# Nanobody variants against a DUF6894 domain-containing protein from Sphingomonadales

The target is a DUF6894 domain-containing protein from Sphingomonadales; the sequence shown may be one domain of it.

Target sequence: MMPAFYFHLRGDEYHVPDLTGQEWPDEMEARREAERLAAELVDTARLAGGLPRGGTIEVLDADQRPILTLPLQSGERK

Starting nanobody: DVQLQESGGGLVQAGGSLRLSCAASGSTFGILARGWWRQAPGKEREFVARIFSGGATDLADSVKGRFTISIDSAENTLALQMNRLKPEDTAVYYCFALSFPIYWGQGTQVTVSS

Structure prediction before any mutation:
Amino acid sequence: MMPAFYFHLRGDEYHVPDLTGQEWPDEMEARREAERLAAELVDTARLAGGLPRGGTIEVLDADQRPILTLPLQSGERK
Amino acid sequence: DVQLQESGGGLVQAGGSLRLSCAASGSTFGILARGWWRQAPGKEREFVARIFSGGATDLADSVKGRFTISIDSAENTLALQMNRLKPEDTAVYYCFALSFPIYWGQGTQVTVSS
């Protein structure tokens, strides 16, 4: 059984918890999925006025341990 | 999935008011923001207003002070109150729900005559 990861969206103006989770083979694949989700959300948000600065995807494992925090609309390189 | 249905459009004289509504059906869990776009004939789509799940609002400069956006949580209905309408507000107005993926309504026509 593959481990579960939880992808929460957070910002000053919104908080969207992931109550379902997704199963991925390891943290590396969960990170890839977080990067894909961030890119797609930023892209589609342009149609809706863009995202406010400071938003993130926070990825937790099944034990609620943080795996990574990924900015949603960053001018920074990571 | 979320389905969106706009209503409240129509013909109104300049200086008048209209109130648009957008009913959401399906699961609204996971929506960051809801809002409105508009598109006039021959023009690009223009952002109008949005309200985030945390309650903060953002309006385009061209409508600030004239339009108000709100959510009636009891009916899960997004509303856009449009006051002091001008002919340049004439457009099809679309509601949207920003989530993954973004959802759009089918649009409602607003026509402001001089």

Every structure here is a computed model, and every verdict on binding comes from a predicted interface score, not from an experiment. Residues are numbered sequentially along each chain as shown, not by an antibody scheme.

## F96L

The first mutant was built from the starting design, which served as the parent: the best design so far, against which each new mutant is compared. The swap was F96L in CDR3. In the parent, F96 lay against A48, near the end of a target helix.

Toward the target, the F96L mutant was predicted to be the weaker binder, so the parent stayed in place. The model did not settle on a trustworthy placement for L96, so no replacement contact can be described. Leucine is also hydrophobic, but it lacks the flat aromatic ring, and that loss probably matters beside a residue as small as alanine.

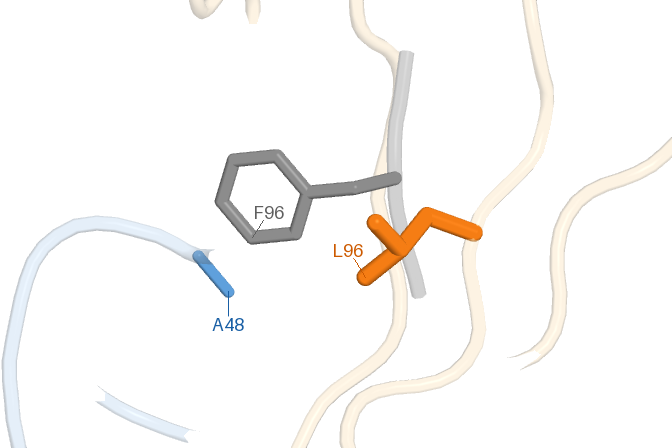
Close-up of F96L, with the old side chain in gray, the new one in orange and target residue A48 in blue. Throughout, dashed lines are the polar contacts of just the one model drawn; a bond that most other predictions lack is treated as absent in the text.

## L32I, G54R and F100Y

This mutant carried three swaps. L32I in CDR1 replaced a leucine that packed against target residues Y14 and V16. G54R in CDR2 replaced a glycine joined to E13 by a backbone-to-backbone hydrogen bond. F100Y in CDR3 replaced a phenylalanine resting on L37 and E40.

The modeled complex suggested that the three swaps together tightened binding relative to the parent, and the triple mutant became the new parent. I32 now reached L9, Y14, L41 and L51. R54 kept the backbone bond to E13 and added side-chain contacts with E13, Y14 and H15. Y100 still packed on L37 but no longer on E40, while the unchanged I102 gained L47. A positive arginine beside the acidic E13 is a plausible source of help, but the swaps were not tested apart, so none can be credited alone.

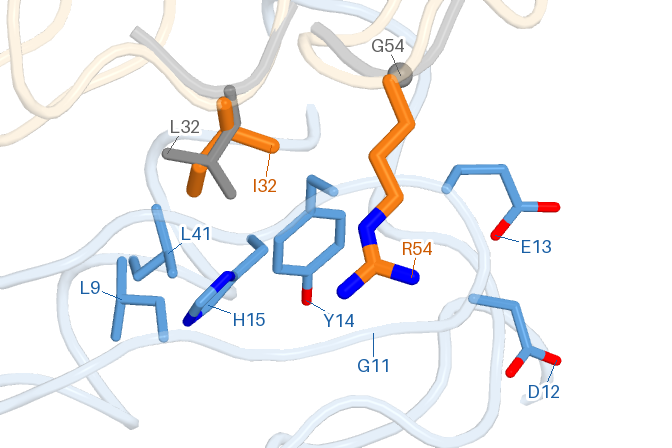
Close-up of L32I and G54R, with target residues L9, G11, D12, E13, Y14, H15 and L41.

## F52G

The next swap, F52G, was in CDR2. In the parent, F52 packed against E13 and P52, two loop residues of the target.

The F52G mutant was predicted to bind the target less tightly than the parent and was not carried forward. G52 had no reliably modeled position at the interface. Glycine has no side chain with which to cover the proline, so the likely cost is lost hydrophobic contact.

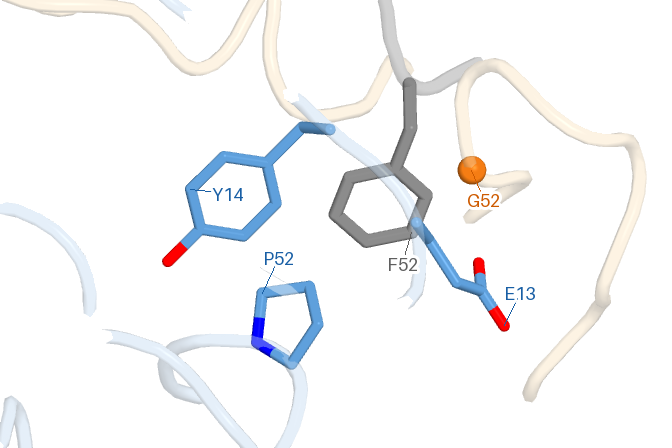
Close-up of F52G, with target residues E13, Y14 and P52.

## S53N

S53N changed the neighboring CDR2 position. The side chain of S53 made a hydrogen bond to the backbone of H15, in a target loop.

When introduced into this binder, S53N was predicted to improve binding, and the mutant became the new parent. N53 kept the hydrogen bond to the H15 backbone and also packed against Y14. Asparagine is larger than serine but still polar, which probably let it add a contact without giving up the bond.

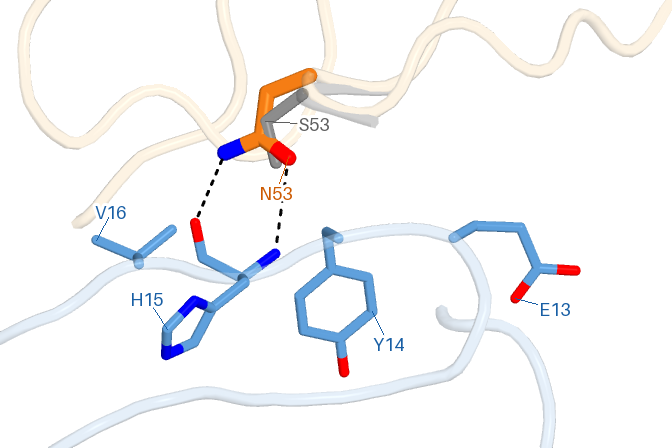
Close-up of S53N, with target residues E13, Y14, H15 and V16.

## F52Y

F52Y returned to CDR2 position 52. In the new parent, F52 touched E13, Y14 and P52.

Toward the target, the F52Y mutant was predicted to be the weaker binder, and the parent was kept. Y52 packed on the same three residues, so the contacts do not explain the drop. The only chemical difference is the added hydroxyl, which may be poorly accommodated in a mostly hydrophobic contact.

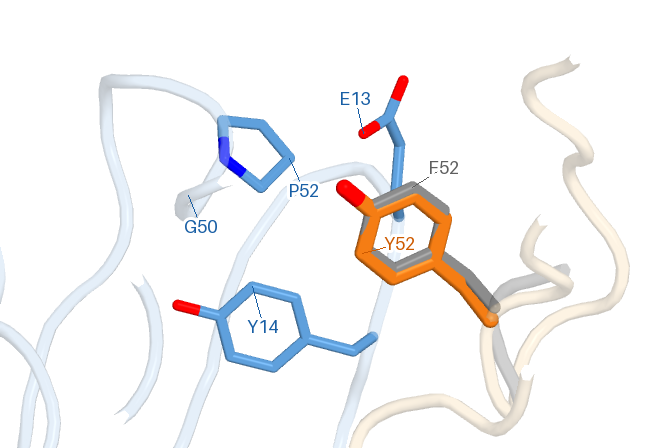
Close-up of F52Y, with target residues E13, Y14, G50 and P52.

## P101S

P101S was a CDR3 swap at a residue that had no steady contact with the target. Its neighbor Y100 did: in the parent, Y100 made a hydrogen bond to E40 and packed against it, as well as against L37.

The modeled complex suggested that P101S tightened binding by a large margin, and the mutant became the new parent. S101 itself came only marginally close to T44. The larger change was next door, where Y100 gave up both interactions with E40, gained packing on L9 and L41, and formed a hydrogen bond from its own backbone to T44. Proline restricts the backbone more than serine does, so the likely benefit is a loop freer to settle Y100 among the target's leucines.

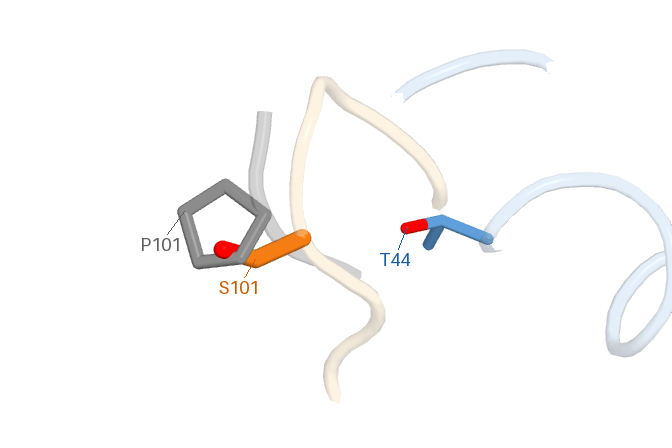
Close-up of P101S, with target residue T44.

## I102V

I102V trimmed a CDR3 side chain. In the parent, I102 packed against T44, L47 and A48, all on one target helix.

The I102V mutant was predicted to bind the target less tightly than the parent, which therefore stayed. V102 still met T44 and L47 but lost A48. Valine is one carbon smaller than isoleucine, and that missing bulk is the probable reason.

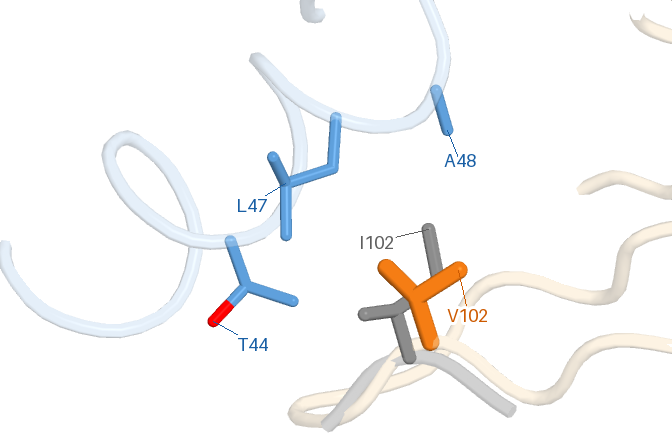
Close-up of I102V, with target residues T44, L47 and A48.

## S99T

S99T also lay in CDR3. S99 was a peripheral residue, making only marginal contact with L41 and T44.

When introduced into this binder, S99T was predicted to have essentially no effect on binding, and the parent was retained. T99 kept the faint contact with L41 and lost the one with T44. Serine and threonine are both small and carry a hydroxyl, which fits the lack of change.

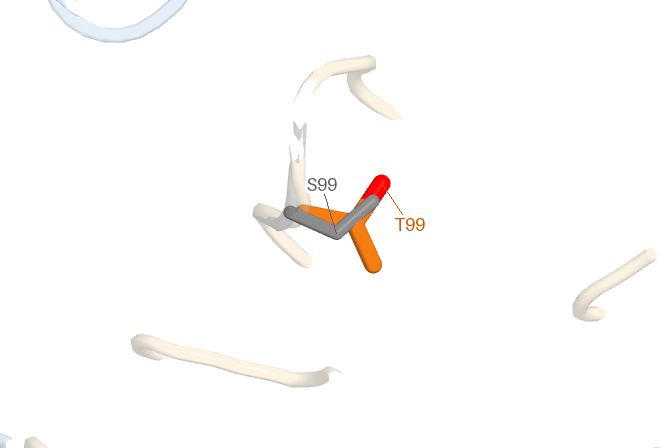
Close-up of S99T, with no target residue close enough to be drawn.

## G30A, Y100F and S101I

Three swaps were combined here. G30A in CDR1 altered a glycine that only grazed V16. Y100F in CDR3 altered the tyrosine that packed on L9, L37 and L41 and bonded through its backbone to T44. S101I altered the adjacent serine, which had slight contact with T44.

Toward the target, the triple mutant was predicted to be the weaker binder, so none of its swaps was carried forward. F100 kept all three leucine contacts, but the hydrogen bond to T44 disappeared. A30 still only grazed V16, I101 came marginally near E40 and T44, and the unchanged F29 lost P17. The lost bond had come from the backbone of Y100, so the missing tyrosine hydroxyl does not directly account for it. Which swap did the harm cannot be told.

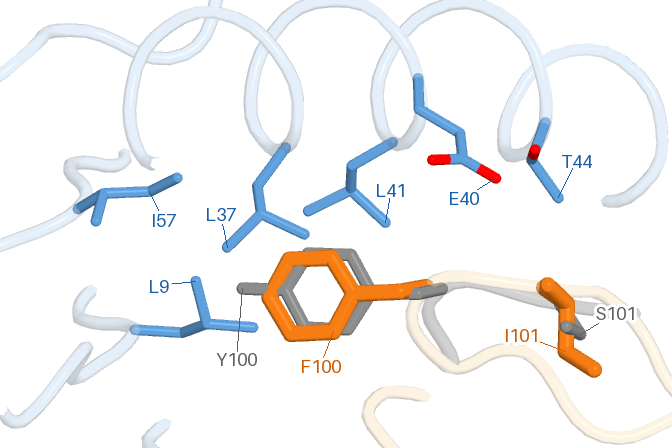
Close-up of Y100F and S101I, with target residues L9, L37, E40, L41, T44 and I57.

## R50Q

R50Q replaced an arginine in CDR2. The side chain of R50 made hydrogen bonds to the backbone of A48, G49 and G50 and packed on G49. It also sat near R77, another positive charge.

The modeled complex suggested that R50Q loosened binding severely, and the parent was kept. Q50 could not be placed with confidence. Glutamine can still form hydrogen bonds, but it is shorter and uncharged, so it probably cannot replace arginine's span of bonds. Removing the like charge near R77 evidently did not make up for this in the prediction.

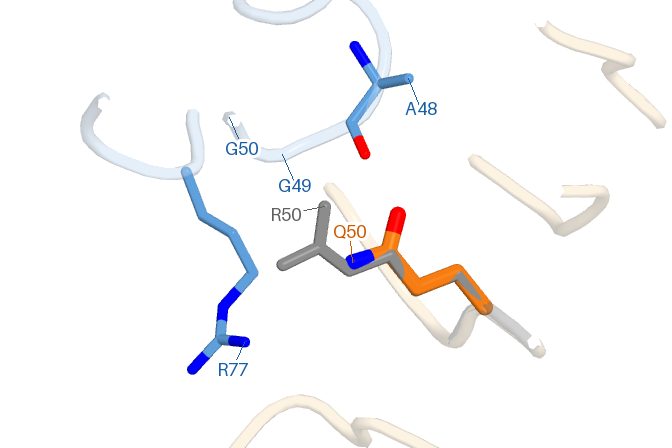
Close-up of R50Q, with the variant laid onto the earlier design's pose and target residues A48, G49, G50 and R77.

## F29S

F29S changed a CDR1 aromatic. In the parent, F29 packed against P17 and L19, in a target loop.

The F29S mutant was predicted to bind the target far less tightly than the parent and was dropped. S29 made only a marginal contact with V16. Elsewhere, L98 picked up L41, while R50 lost its packing on G49. A small polar serine cannot cover proline and leucine as phenylalanine does, which is the likeliest cause.

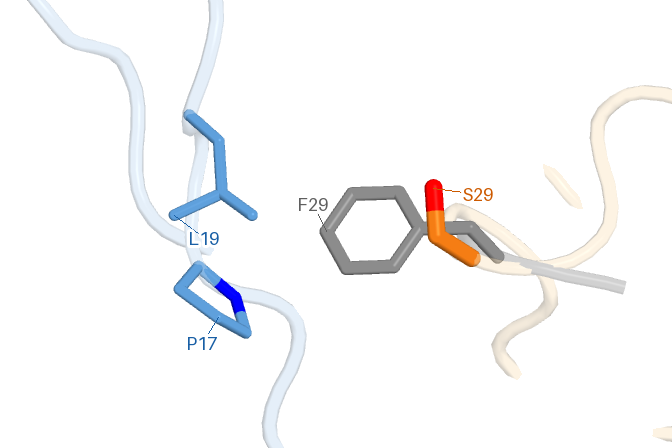
Close-up of F29S, with target residues P17 and L19.

## I32N

I32N placed a polar side chain at a CDR1 position that packed against L9, Y14 and L41.

When introduced into this binder, I32N was predicted to impair binding strongly, and the parent remained. The model gave no dependable position for N32. Asparagine's polar amide is a poor match for a pocket lined by two leucines, so the expected cost is one of polarity.

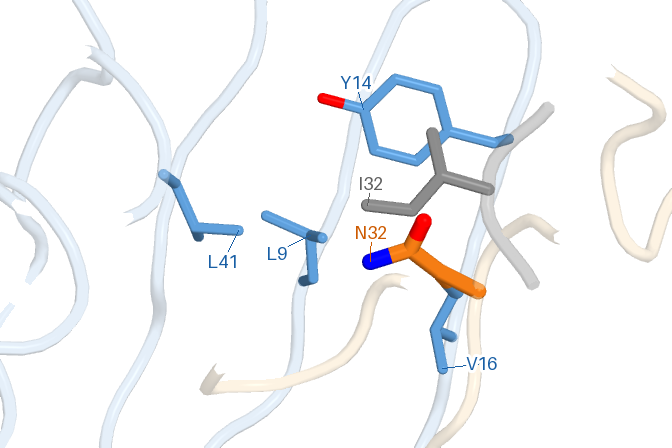
Close-up of I32N, with target residues L9, Y14, V16 and L41.

## G30V, N53T and S101A

This mutant combined G30V in CDR1, N53T in CDR2 and S101A in CDR3. In the parent, G30 grazed V16, N53 packed on Y14 and bonded through its side chain to the H15 backbone, and S101 made slight contact with T44.

Toward the target, the triple mutant was predicted to be a much weaker binder, and the parent was kept. V30 gained packing on V16 and P17, but F29 lost both P17 and L19. T53 kept Y14 without the bond to H15, and F52 lost Y14. A101 still only skimmed T44. Two gains, I32 on L51 and a Y100 hydrogen bond to the backbone of F7, did not offset the rest. V30 may have displaced F29 from P17, but the combination does not show which swap was responsible.

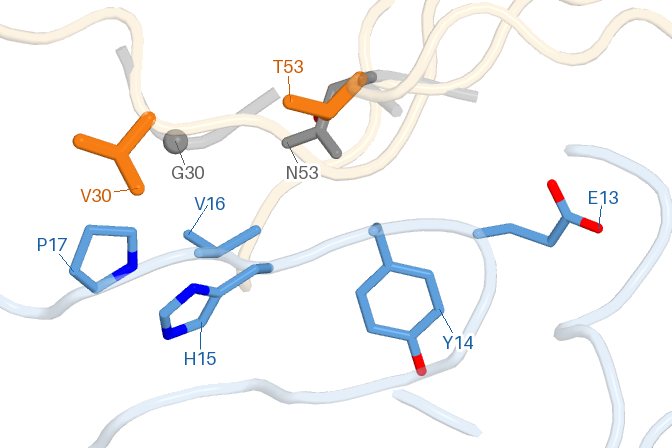
Close-up of N53T and G30V, with target residues E13, Y14, H15, V16 and P17.

## Y100S

Y100S removed the CDR3 aromatic that packed on L9, L37 and L41 and held T44 through a backbone hydrogen bond.

The modeled complex suggested that Y100S loosened binding by a large margin, leaving the parent in place. S100 had no reliable modeled contacts. Serine is far too small to span three leucines, so lost hydrophobic packing is the likely reason.

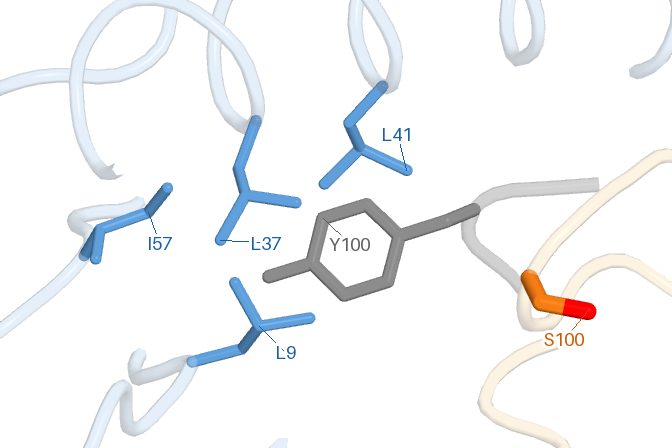
Close-up of Y100S, with the variant laid onto the earlier design's pose and target residues L9, L37, L41 and I57.

## F52V

F52V tested a smaller hydrophobic side chain at the CDR2 position that contacted E13, Y14 and P52.

The F52V mutant was predicted to bind the target far less tightly than the parent and was not adopted. V52 kept E13 and P52 but lost Y14. Around it, F29 lost L19, I32 exchanged L41 for P52, and R50 lost its packing on G49. Y100 gained V16 and a hydrogen bond to the F7 backbone. Valine has neither the size nor the ring of phenylalanine, which probably explains the lost tyrosine contact.

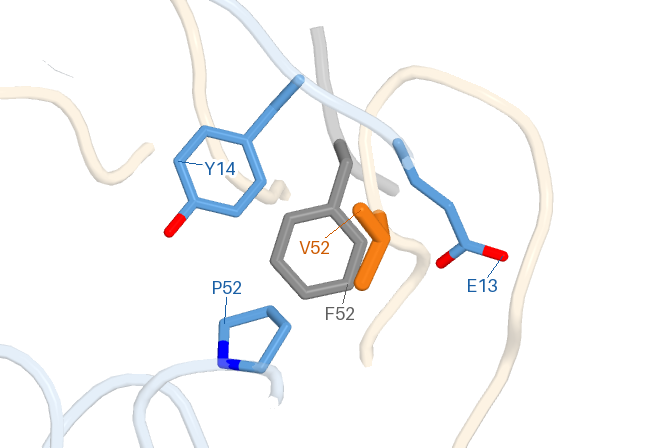
Close-up of F52V, with target residues E13, Y14 and P52.

## S99V

S99V revisited the CDR3 serine that made only marginal contact with L41 and T44.

When introduced into this binder, S99V was predicted to impair binding severely, and the parent was kept. V99 retained a faint contact with L41. L98 gained L41, while A56, in CDR2, lost E13. These small shifts do not explain so large a drop. Valine lacks the hydroxyl shared by serine and threonine, so a need for polarity here is possible but unproven.

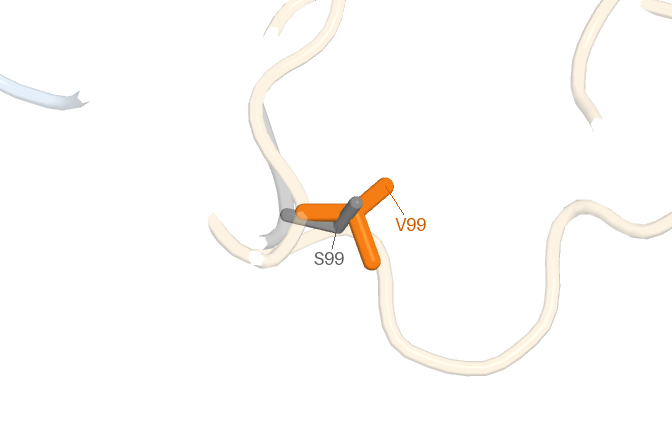
Close-up of S99V, with no target residue close enough to be drawn.

## The final design

The best design overall was the P101S mutant, which also carried L32I, S53N, G54R and F100Y. It was predicted to bind far more strongly than the starting nanobody.

Final nanobody: DVQLQESGGGLVQAGGSLRLSCAASGSTFGIIARGWWRQAPGKEREFVARIFNRGATDLADSVKGRFTISIDSAENTLALQMNRLKPEDTAVYYCFALSYSIYWGQGTQVTVSS

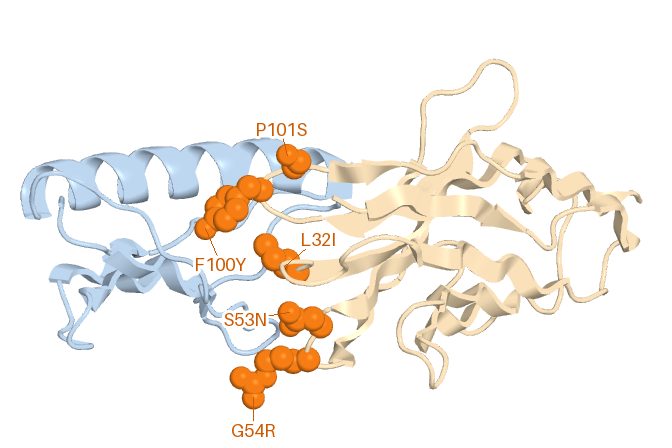
The whole final complex, with the target in pale blue, the binder in pale orange and the side chains that differ from the start shown as orange spheres.

## What this target wants from a binder

The predictions favor hydrophobic side chains over the target's greasy patches, and they are particular about shape. Phenylalanine was preferred at 29, against P17 and L19, and at 52, against E13, Y14 and P52; at 52, glycine, valine and even tyrosine scored worse. Phenylalanine also beat leucine at 96, beside A48. Position 102 favored isoleucine over the smaller valine along the T44 to A48 stretch.

Position 32 calls for a hydrophobic residue facing L9, Y14 and L41, and asparagine was heavily penalized. Isoleucine served well there, though its advantage over leucine was never isolated. Position 100 needs a large side chain among L9, L37 and L41. Tyrosine is the working choice, but it was compared with phenylalanine only alongside other swaps.

Polar groups help where the target exposes its backbone. R50 should stay, given its bonds to A48, G49 and G50. N53 pairs a bond to H15 with packing on Y14. R54 suits the neighborhood of acidic E13, though its own contribution remains unproven.

Residues with little direct contact still count. Serine was much preferred to proline at 101, and position 99 tolerated threonine but not valine. The main things to avoid are shrinking the hydrophobic anchors, placing an amide at 32, and giving up the arginine at 50. Changes at position 30 appeared only in combinations that scored worse, so they call for caution, not a firm rule.